# Mutating a minibinder against the endonuclease VapC

The target is the archaeal tRNA(fMet)-specific endonuclease VapC.

Target sequence: MKYVFDTEAILKFYLGEDGAPTVLELLRQVHDKKVKGYISVINLTEFYYILYRKSPEIAKEKVNNLLSFKLGPHEIKDNDLWREAGKFKAIYNIPLADAFAAATANHLKATLVAGKDADFEGLDVEIMRV

Starting binder, 74 residues: SIEDLLKELLGLLDKYKDFFKEVFKVNKEELDEFVEELKKELKDFFDEKKPGKPEALKEFFKKQIKKLIFFVNN

This is the structural model for those sequences.
């Protein structure tokens, strides 16, 4: 089983918002190598800058903590990946970071773990909303 | 049974405690004590409210997980 986490899902975990218990269980399973977990470097960048606005030290600490769960940062090395993200942005007019989260999930044949605020209606992607 | 669910949730609190000891900088003794307090609250909720459906027990457990996440992040 493979999961890709969007920015909102990760923020819900750290902020203790609704959905945090579900994300916690998935992250525990990733850490224990029972499932594979990924985050697009685009979503990781978004997580970092949101925290950086509050404190550069908090941003560094929480990113290091997140990566210690053995979550795999997923780089943009395949042209098909960024082309699919661009297509999602163009057709569905979703935020670019959401487009990369969905494209990364499809590229990896993974389930996208996404917050409920993001609009993925109509996209051909397997989604678990949190 | 709802009693089996309670036992499962108590066990999950122990698993999350162990996980958090590995991935967060926490005082291990303080975390042990905090998790025991959460387990007591879960048992007390079960005994006092006698929830007939698992949803009520699961919703209370979600609140306890939010407390635990706050504890390890602060």
């Amino acid at each position: 089983m493979k999961y890709v986490f969007d920015t909102e899902a990760i923020l819900k975990f750290y902020l203790g918002e609704d959905g945090a218990p579900t994300v916690l269980e998935l992250l525990r399973q990733v850490h224990d190598k029972k499932v594979k977990g990924y985050i697009s470097v685009i979503n990781l960048t978004e997580f970092y800058y949101i925290l950086y606005r509050k404190s550069p030290e908090i941003a560094k600490e929480k990113v290091n903590n997140l990566l210690s769960f053995k979550l795999g940062p997923h780089e943009i090395k395949d042209n098909d990946l960024w082309r699919e993200a661009g297509k999602f942005k163009a057709i569905y007019n979703i935020p670019l970071a959401d487009a990369f989260a969905a494209a990364t999930a499809n590229h990896l044949k993974a389930t996208l773990v996404a917050g409920k605020d993001a609009d993925f209606e109509g996209l051909d992607v397997e989604i678990m909303r949190v | 049974s709802i009693e089996d669910l309670l036992k499962e949730l108590l066990g999950l609190l122990d698993k999350y405690k162990d996980f958090f000891k590995e991935v967060f900088k926490v005082n291990k003794e303080e975390l042990d004590e905090f998790v025991e307090e959460l387990k007591k609250e879960l048992k007390d909720f079960f005994d006092e409210k006698k929830p007939g459906k698992p949803e009520a027990l699961k919703e209370f457990f979600k609140k306890q997980i939010k407390k635990l996440i706050f504890f390890v992040n602060n």

All structures and changes in binding described here are computed predictions, not laboratory measurements.

## Helices 1 and 3 against the target's nonpolar residues

Step 1 mutates the starting binder from Y to K at position 16 and I to Y at position 65. Y16 lies against target L24, E25 and R28 and hydrogen-bonds to E25, while I65 touches target P21. Following these mutations, the modelled complex shows severely impaired binding. The binder cannot be placed reliably, so there are no contacts to explain the loss. The starting design remains the current lead.

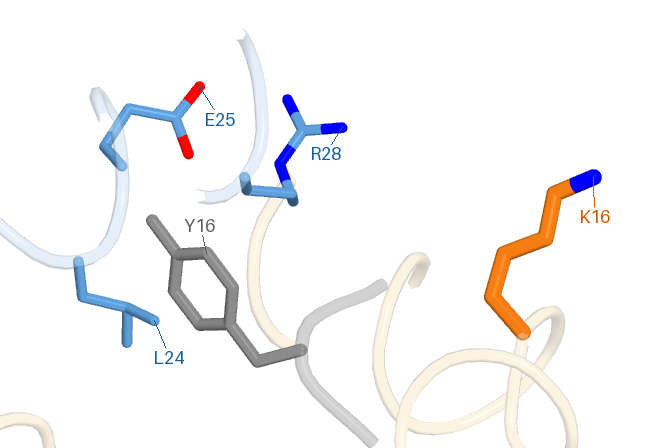
Y to K at position 16, overlaid on the earlier pose, with the old side chain gray, the new one orange and target L24, E25 and R28 blue. These views use one predicted model apiece and draw its polar contacts as dashes; the text goes by what most predictions agree on, which may be fewer bonds.

Step 2 changes F to Y at position 19 and I to L at position 69. F19 sits among target L24, R28, H31 and F69, and I69 meets target F13 and A20. The pair is predicted to impair binding greatly. Both new residues keep those partners, although binder K15 loses target R28 and binder Y16 no longer rests on target E25. These shifts hardly explain so large a drop.

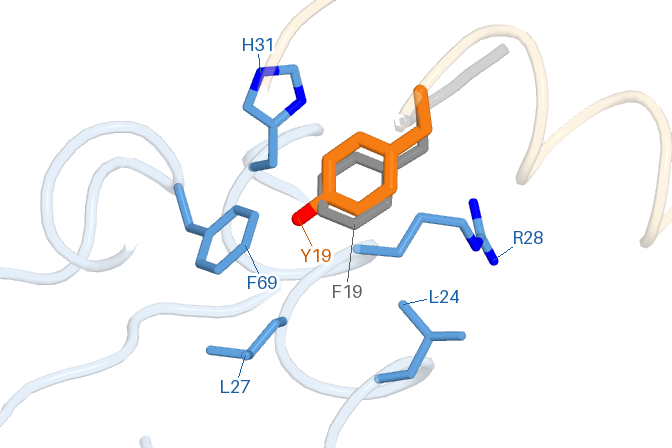
F to Y at position 19, among target L24, R28, H31 and F69.

Step 3 changes F to E at position 19 and V to I at position 23. Like F19, V23 touches target H31 and F69, and its backbone hydrogen-bonds to target N65. Once both mutations are in the sequence, predicted affinity is far lower. No dependable pose emerges. A carboxylate may be costly beside target L24 and F69, but its effect is not isolated.

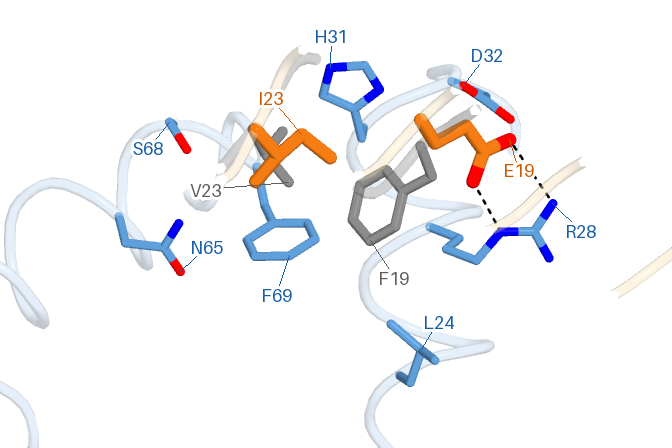
F to E at position 19 and V to I at position 23, near target L24, H31, N65 and F69.

Step 4 changes F to N at position 19 and E to Y at position 22. Both old residues touch target H31, E22 with a hydrogen bond. In the prediction, this variant looks like a much worse binder than the current lead. Its placement is uncertain, perhaps because a small amide cannot replace the phenyl ring.

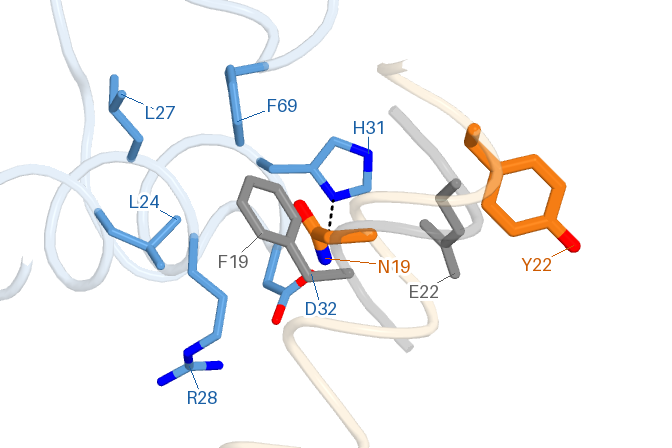
F to N at position 19 and E to Y at position 22, near target L24, R28, H31 and F69.

Step 5 changes K to L at position 15 and I to F at position 69. K15 lies against the like-charged target R28, and I69 against target F13 and A20. Following these mutations, the complex shows much weaker predicted binding. The leucine still touches R28, and the new ring adds target G16 and L24. Binder F24 gains target Y14 but loses target F69, so the extra bulk may shift the binder, outweighing any relief of charge repulsion.

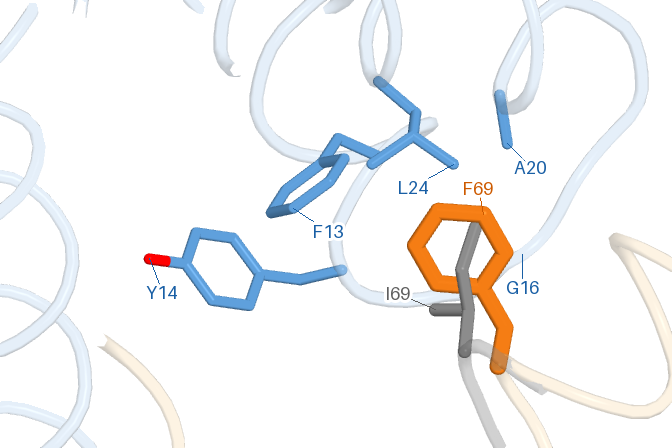
I to F at position 69, beside target F13, G16, A20 and L24.

Step 6 pairs F to Y at position 19 with I to L at position 65, replacing the ring beside target L24 and the side chain on target P21. This is expected to impair binding severely. Binder Y19 loses L24, while binder L65 reaches it and keeps P21. Helix 3 gains contacts as helix 1 sheds them, suggesting that one cannot simply make up for the other.

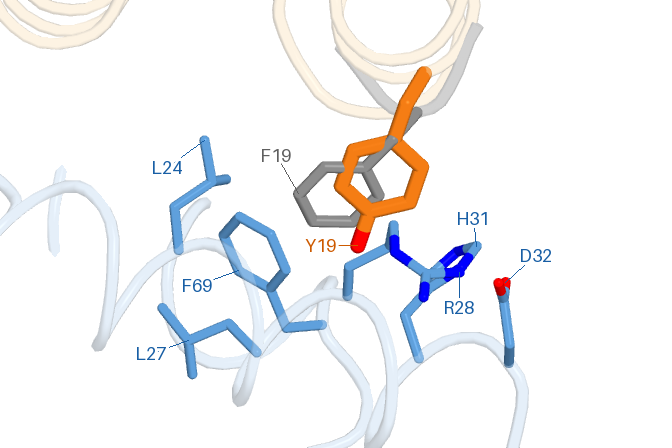
F to Y at position 19, with target L24, R28, H31 and F69.

Step 7 changes F to S at position 19 and I to V at position 69, shrinking the residues that cover target L24 and F69, and target F13 and A20, respectively. With both in place, expected affinity is far lower. The pose is unreliable, plausibly because too much nonpolar surface is gone.

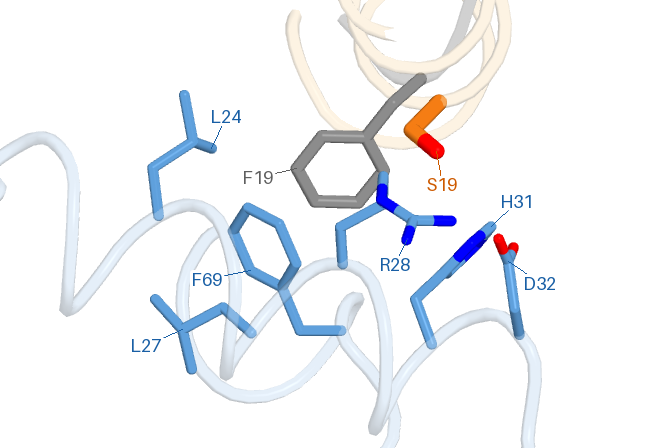
F to S at position 19, near target L24, R28, H31 and F69.

## Around target G16, P21 and R28

Step 8 changes L to N at position 9 and F to R at position 70. Neither old residue touches the target consistently. The modelled variant looks like a better binder than the current lead. Binder N9 makes no steady contact either, but R70 lies against target G16 and hydrogen-bonds to its backbone. A long hydrogen-bond donor suits an exposed loop and may explain the gain, though N9 could contribute indirectly. Both mutations carry forward.

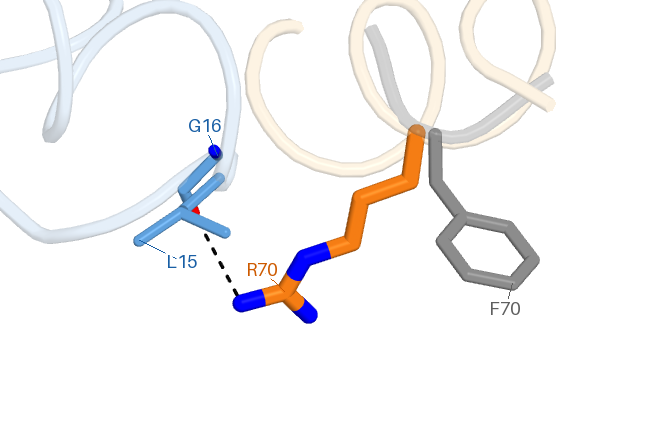
F to R at position 70, beside target L15 and G16.

Step 9 changes I to F at position 65 and I to M at position 69. In the new lead, I65 touches target P21, and I69 touches target F13, A20 and L24. Following these mutations, computed binding is greatly impaired. Binder F65 spreads over target G16, A20, P21 and L24, and M69 meets target F13, Y14 and G16. Binder Y16 loses target E25 and R28, as though the changes on helix 3 lever helix 1 away.

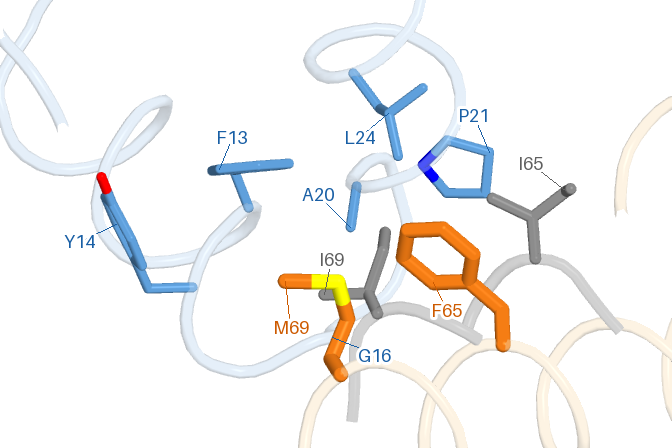
I to F at position 65 and I to M at position 69, against target F13, Y14, G16, A20, P21 and L24.

Step 10 changes L to E at position 12 and Y to D at position 16. L12 only grazes target E25, whereas Y16 spans target L24, E25 and R28. The pair is predicted to impair binding. Both acids form salt bridges with R28, and D16 keeps L24, but the hydrogen bond to E25 goes and binder E22 leaves target H31. Exposed charge pairs seem a poor exchange for an aromatic ring's packing.

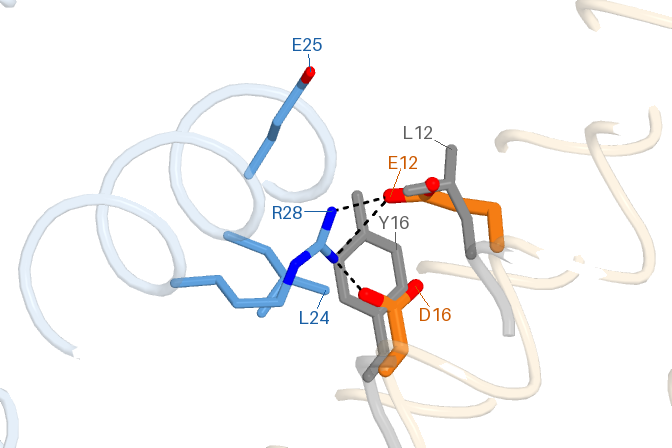
L to E at position 12 and Y to D at position 16, with target L24, E25 and R28.

Step 11 changes K to R at position 15, beside target R28, and I to M at position 69, over target F13, A20 and L24. Once these are in the sequence, predicted affinity is far lower. Binder R15 stays near the like charge without packing against it, M69 loses target A20, and binder K66 and R70 lose packing too. Flexible methionine may seat helix 3 less well than branched isoleucine.

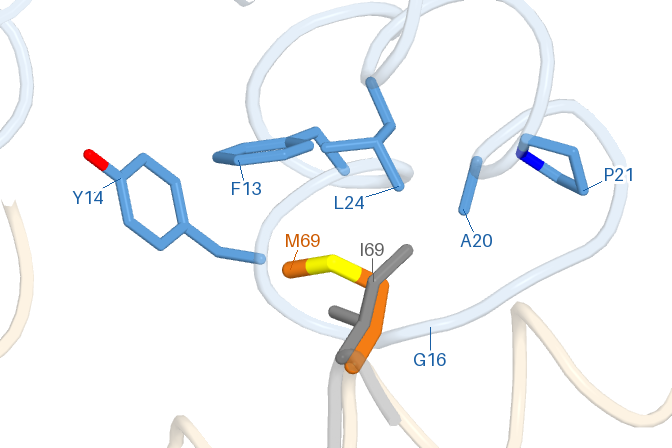
I to M at position 69, near target F13, A20 and L24.

Step 12 changes F to Y at position 19 and I to R at position 69, whose old side chains both touch target L24. The variant looks like a far worse binder than the current lead in the prediction. It has no trustworthy pose. A charge facing target F13, A20 and L24 is a plausible cause, as is the added hydroxyl.

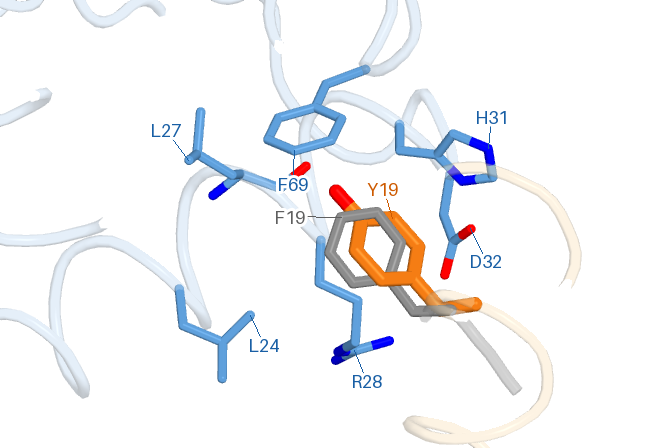
F to Y at position 19, overlaid on the earlier pose, with target L24, R28, H31 and F69.

Step 13 changes K to P at position 25 and I to V at position 65. K25 is a loop residue with no steady target partner, and I65 rests on target P21. Following these mutations, the modelled complex shows improved binding. Binder V65 keeps P21 and the proline gains no partner, so contacts do not explain the result. Proline may stiffen the loop, or the smaller valine may fit more easily. Both join the current lead.

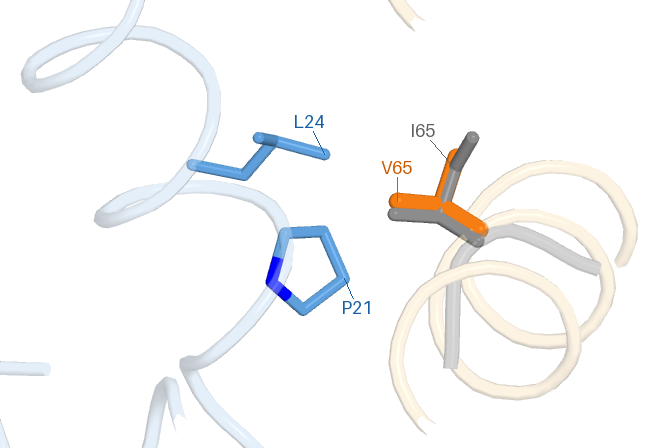
I to V at position 65, beside target P21 and L24.

## The aromatic residues of helix 1

Step 14 changes Y to N at position 16 and F to L at position 19, removing two rings that lie on target L24 and R28. This is expected to weaken binding. Binder N16 keeps L24 and hydrogen-bonds to R28 but loses target E25, while L19 holds target R28, H31 and F69 without L24. The smaller side chains likely cover this target helix less completely.

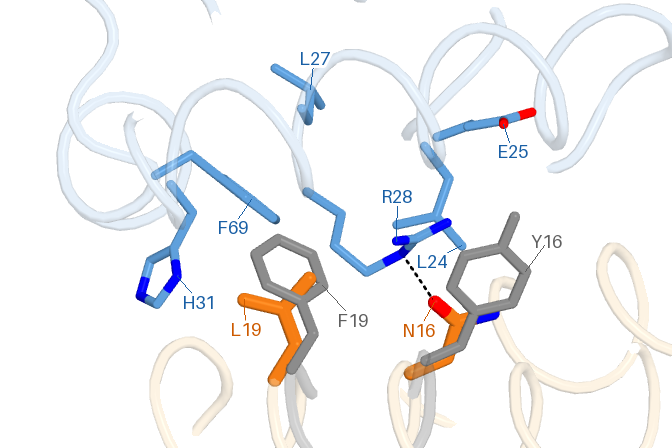
Y to N at position 16 and F to L at position 19, with target L24, E25, R28, H31 and F69.

Step 15 changes Y to F at position 16 and K to E at position 62. Y16 hydrogen-bonds to target E25, and binder K62 touches target P21. With both in the sequence, predicted affinity is about the same, and neither is kept. Binder F16 still covers target L24, E25 and R28, and E62 still meets P21. Unless the two effects cancel, the ring seems to matter more than the lost hydrogen bond.

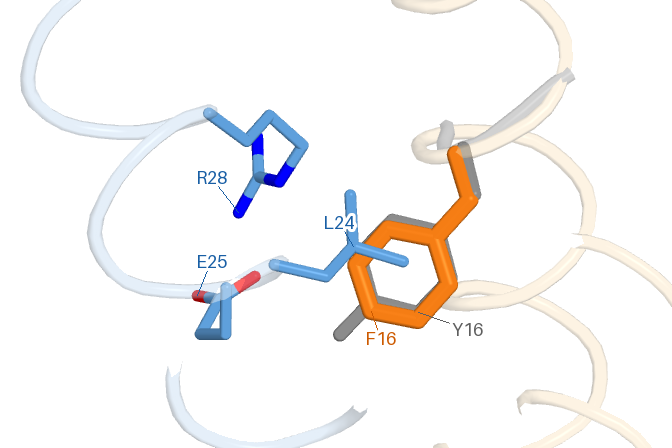
Y to F at position 16, against target L24, E25 and R28.

Step 16 changes Y to F at position 16 and F to Y at position 19, swapping the rings on target L24 and R28. The computed variant looks like a much worse binder than the current lead. Binder F16 loses target E25, Y19 loses target L24, and binder K15 and E22 lose packing. Since F16 appears tolerated in step 15, suspicion falls on Y19, whose hydroxyl may unseat the ring.

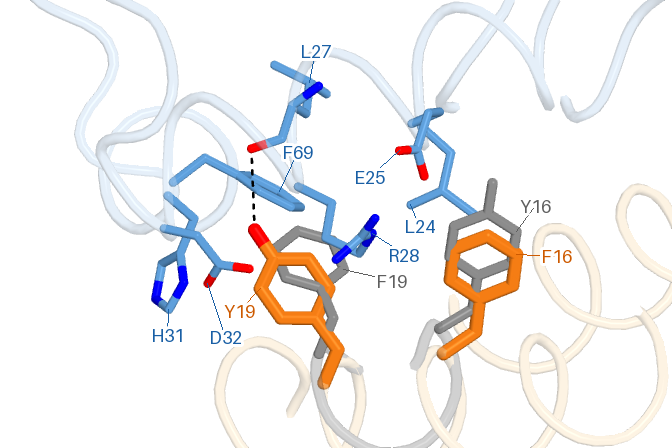
Y to F at position 16 and F to Y at position 19, near target L24, E25, R28, H31 and F69.

## The binder's loop and the tip of helix 3

Step 17 changes Y to R at position 16 and F to D at position 24. Y16 covers target L24, E25 and R28, while F24, in the loop, touches target F13, Y14, N65 and F69. Following these mutations, predicted binding is severely impaired. The binder finds no reliable placement. The arginine may be repelled by R28, and the aspartate may sit poorly among aromatic rings.

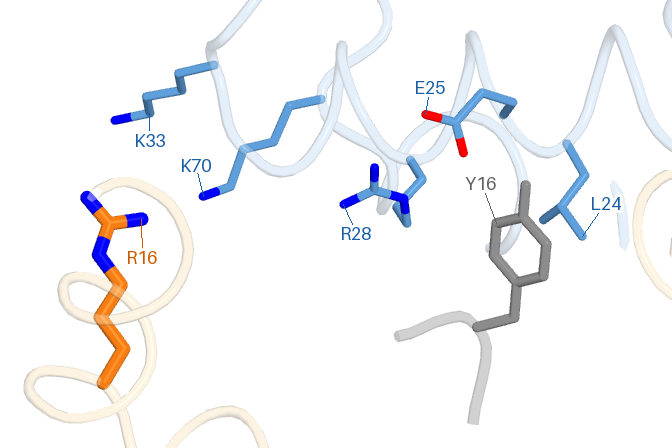
Y to R at position 16, overlaid on the earlier pose, near target L24, E25 and R28.

Step 18 changes E to A at position 22 and F to S at position 24. E22 rests on target H31, and F24 on target F13, Y14, N65 and F69. The pair is predicted to improve binding. Binder A22 only brushes H31, and S24 hydrogen-bonds to N65. Binder F19, F20 and N73 gain target L27, F13 and Y14 respectively, though binder K62 leaves target P21 and N73 loses a hydrogen bond to target K62. Trimming bulk may let the helices settle closer. Both mutations carry forward.

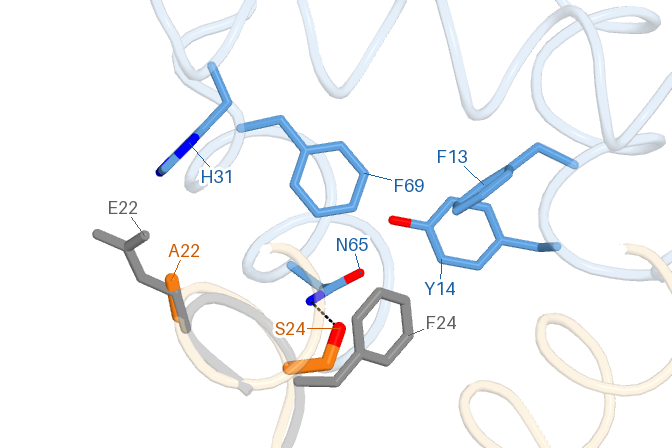
E to A at position 22 and F to S at position 24, with target F13, Y14, H31, N65 and F69.

Step 19 changes R to K at position 70 and N to T at position 73. R70 hydrogen-bonds to the backbone of target G16, while N73 touches target Y14 and bonds through its own backbone to target K62. Once both are in, expected affinity is lower. Binder T73 keeps those contacts and adds a hydrogen bond to the Y14 backbone, but binder K70 touches G16 without bonding to it. That lost bond may be the cost, though neither mutation is tested alone.

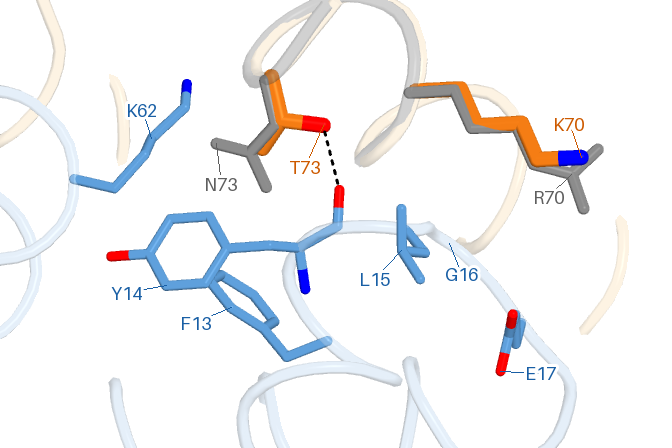
R to K at position 70 and N to T at position 73, near target Y14, G16 and K62.

## The whole interface

The best design is the lead from step 18. It carries L to N at position 9, E to A at position 22, F to S at position 24, K to P at position 25, I to V at position 65 and F to R at position 70. It is predicted to bind far better than the start, with a confidently modelled interface.

Final sequence: SIEDLLKENLGLLDKYKDFFKAVSPVNKEELDEFVEELKKELKDFFDEKKPGKPEALKEFFKKQVKKLIRFVNN

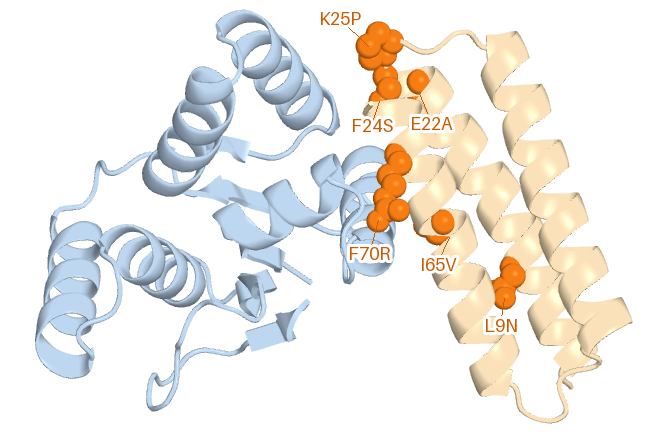
The final complex, with the target pale blue, the binder pale orange and side chains that differ from the start as orange spheres.

The predictions favor a nonpolar core built on binder Y16, F19, F20, V23 and I69. Position 19 does best as phenylalanine, among target L24, L27, R28, H31 and F69, and position 69 as isoleucine, over target F13, A20 and L24. Every variant altering either fares worse, although mutations always come in pairs, so individual roles are inferred. Position 16 favors an aromatic ring across target L24, E25 and R28, with the hydroxyl apparently optional.

Around that core, the predictions favor compact residues and well-placed hydrogen bonds: valine at 65 on target P21, alanine at 22, serine at 24 bonding to target N65, proline at 25 in the loop, and arginine at 70 reaching the backbone of target G16. They disfavor charges at 16, 19 or 69, tyrosine or small polar residues at 19, and aromatic rings at 65 or 69. Added salt bridges or wider packing bring no predicted benefit here when they come at the expense of helix 1's hold on the target.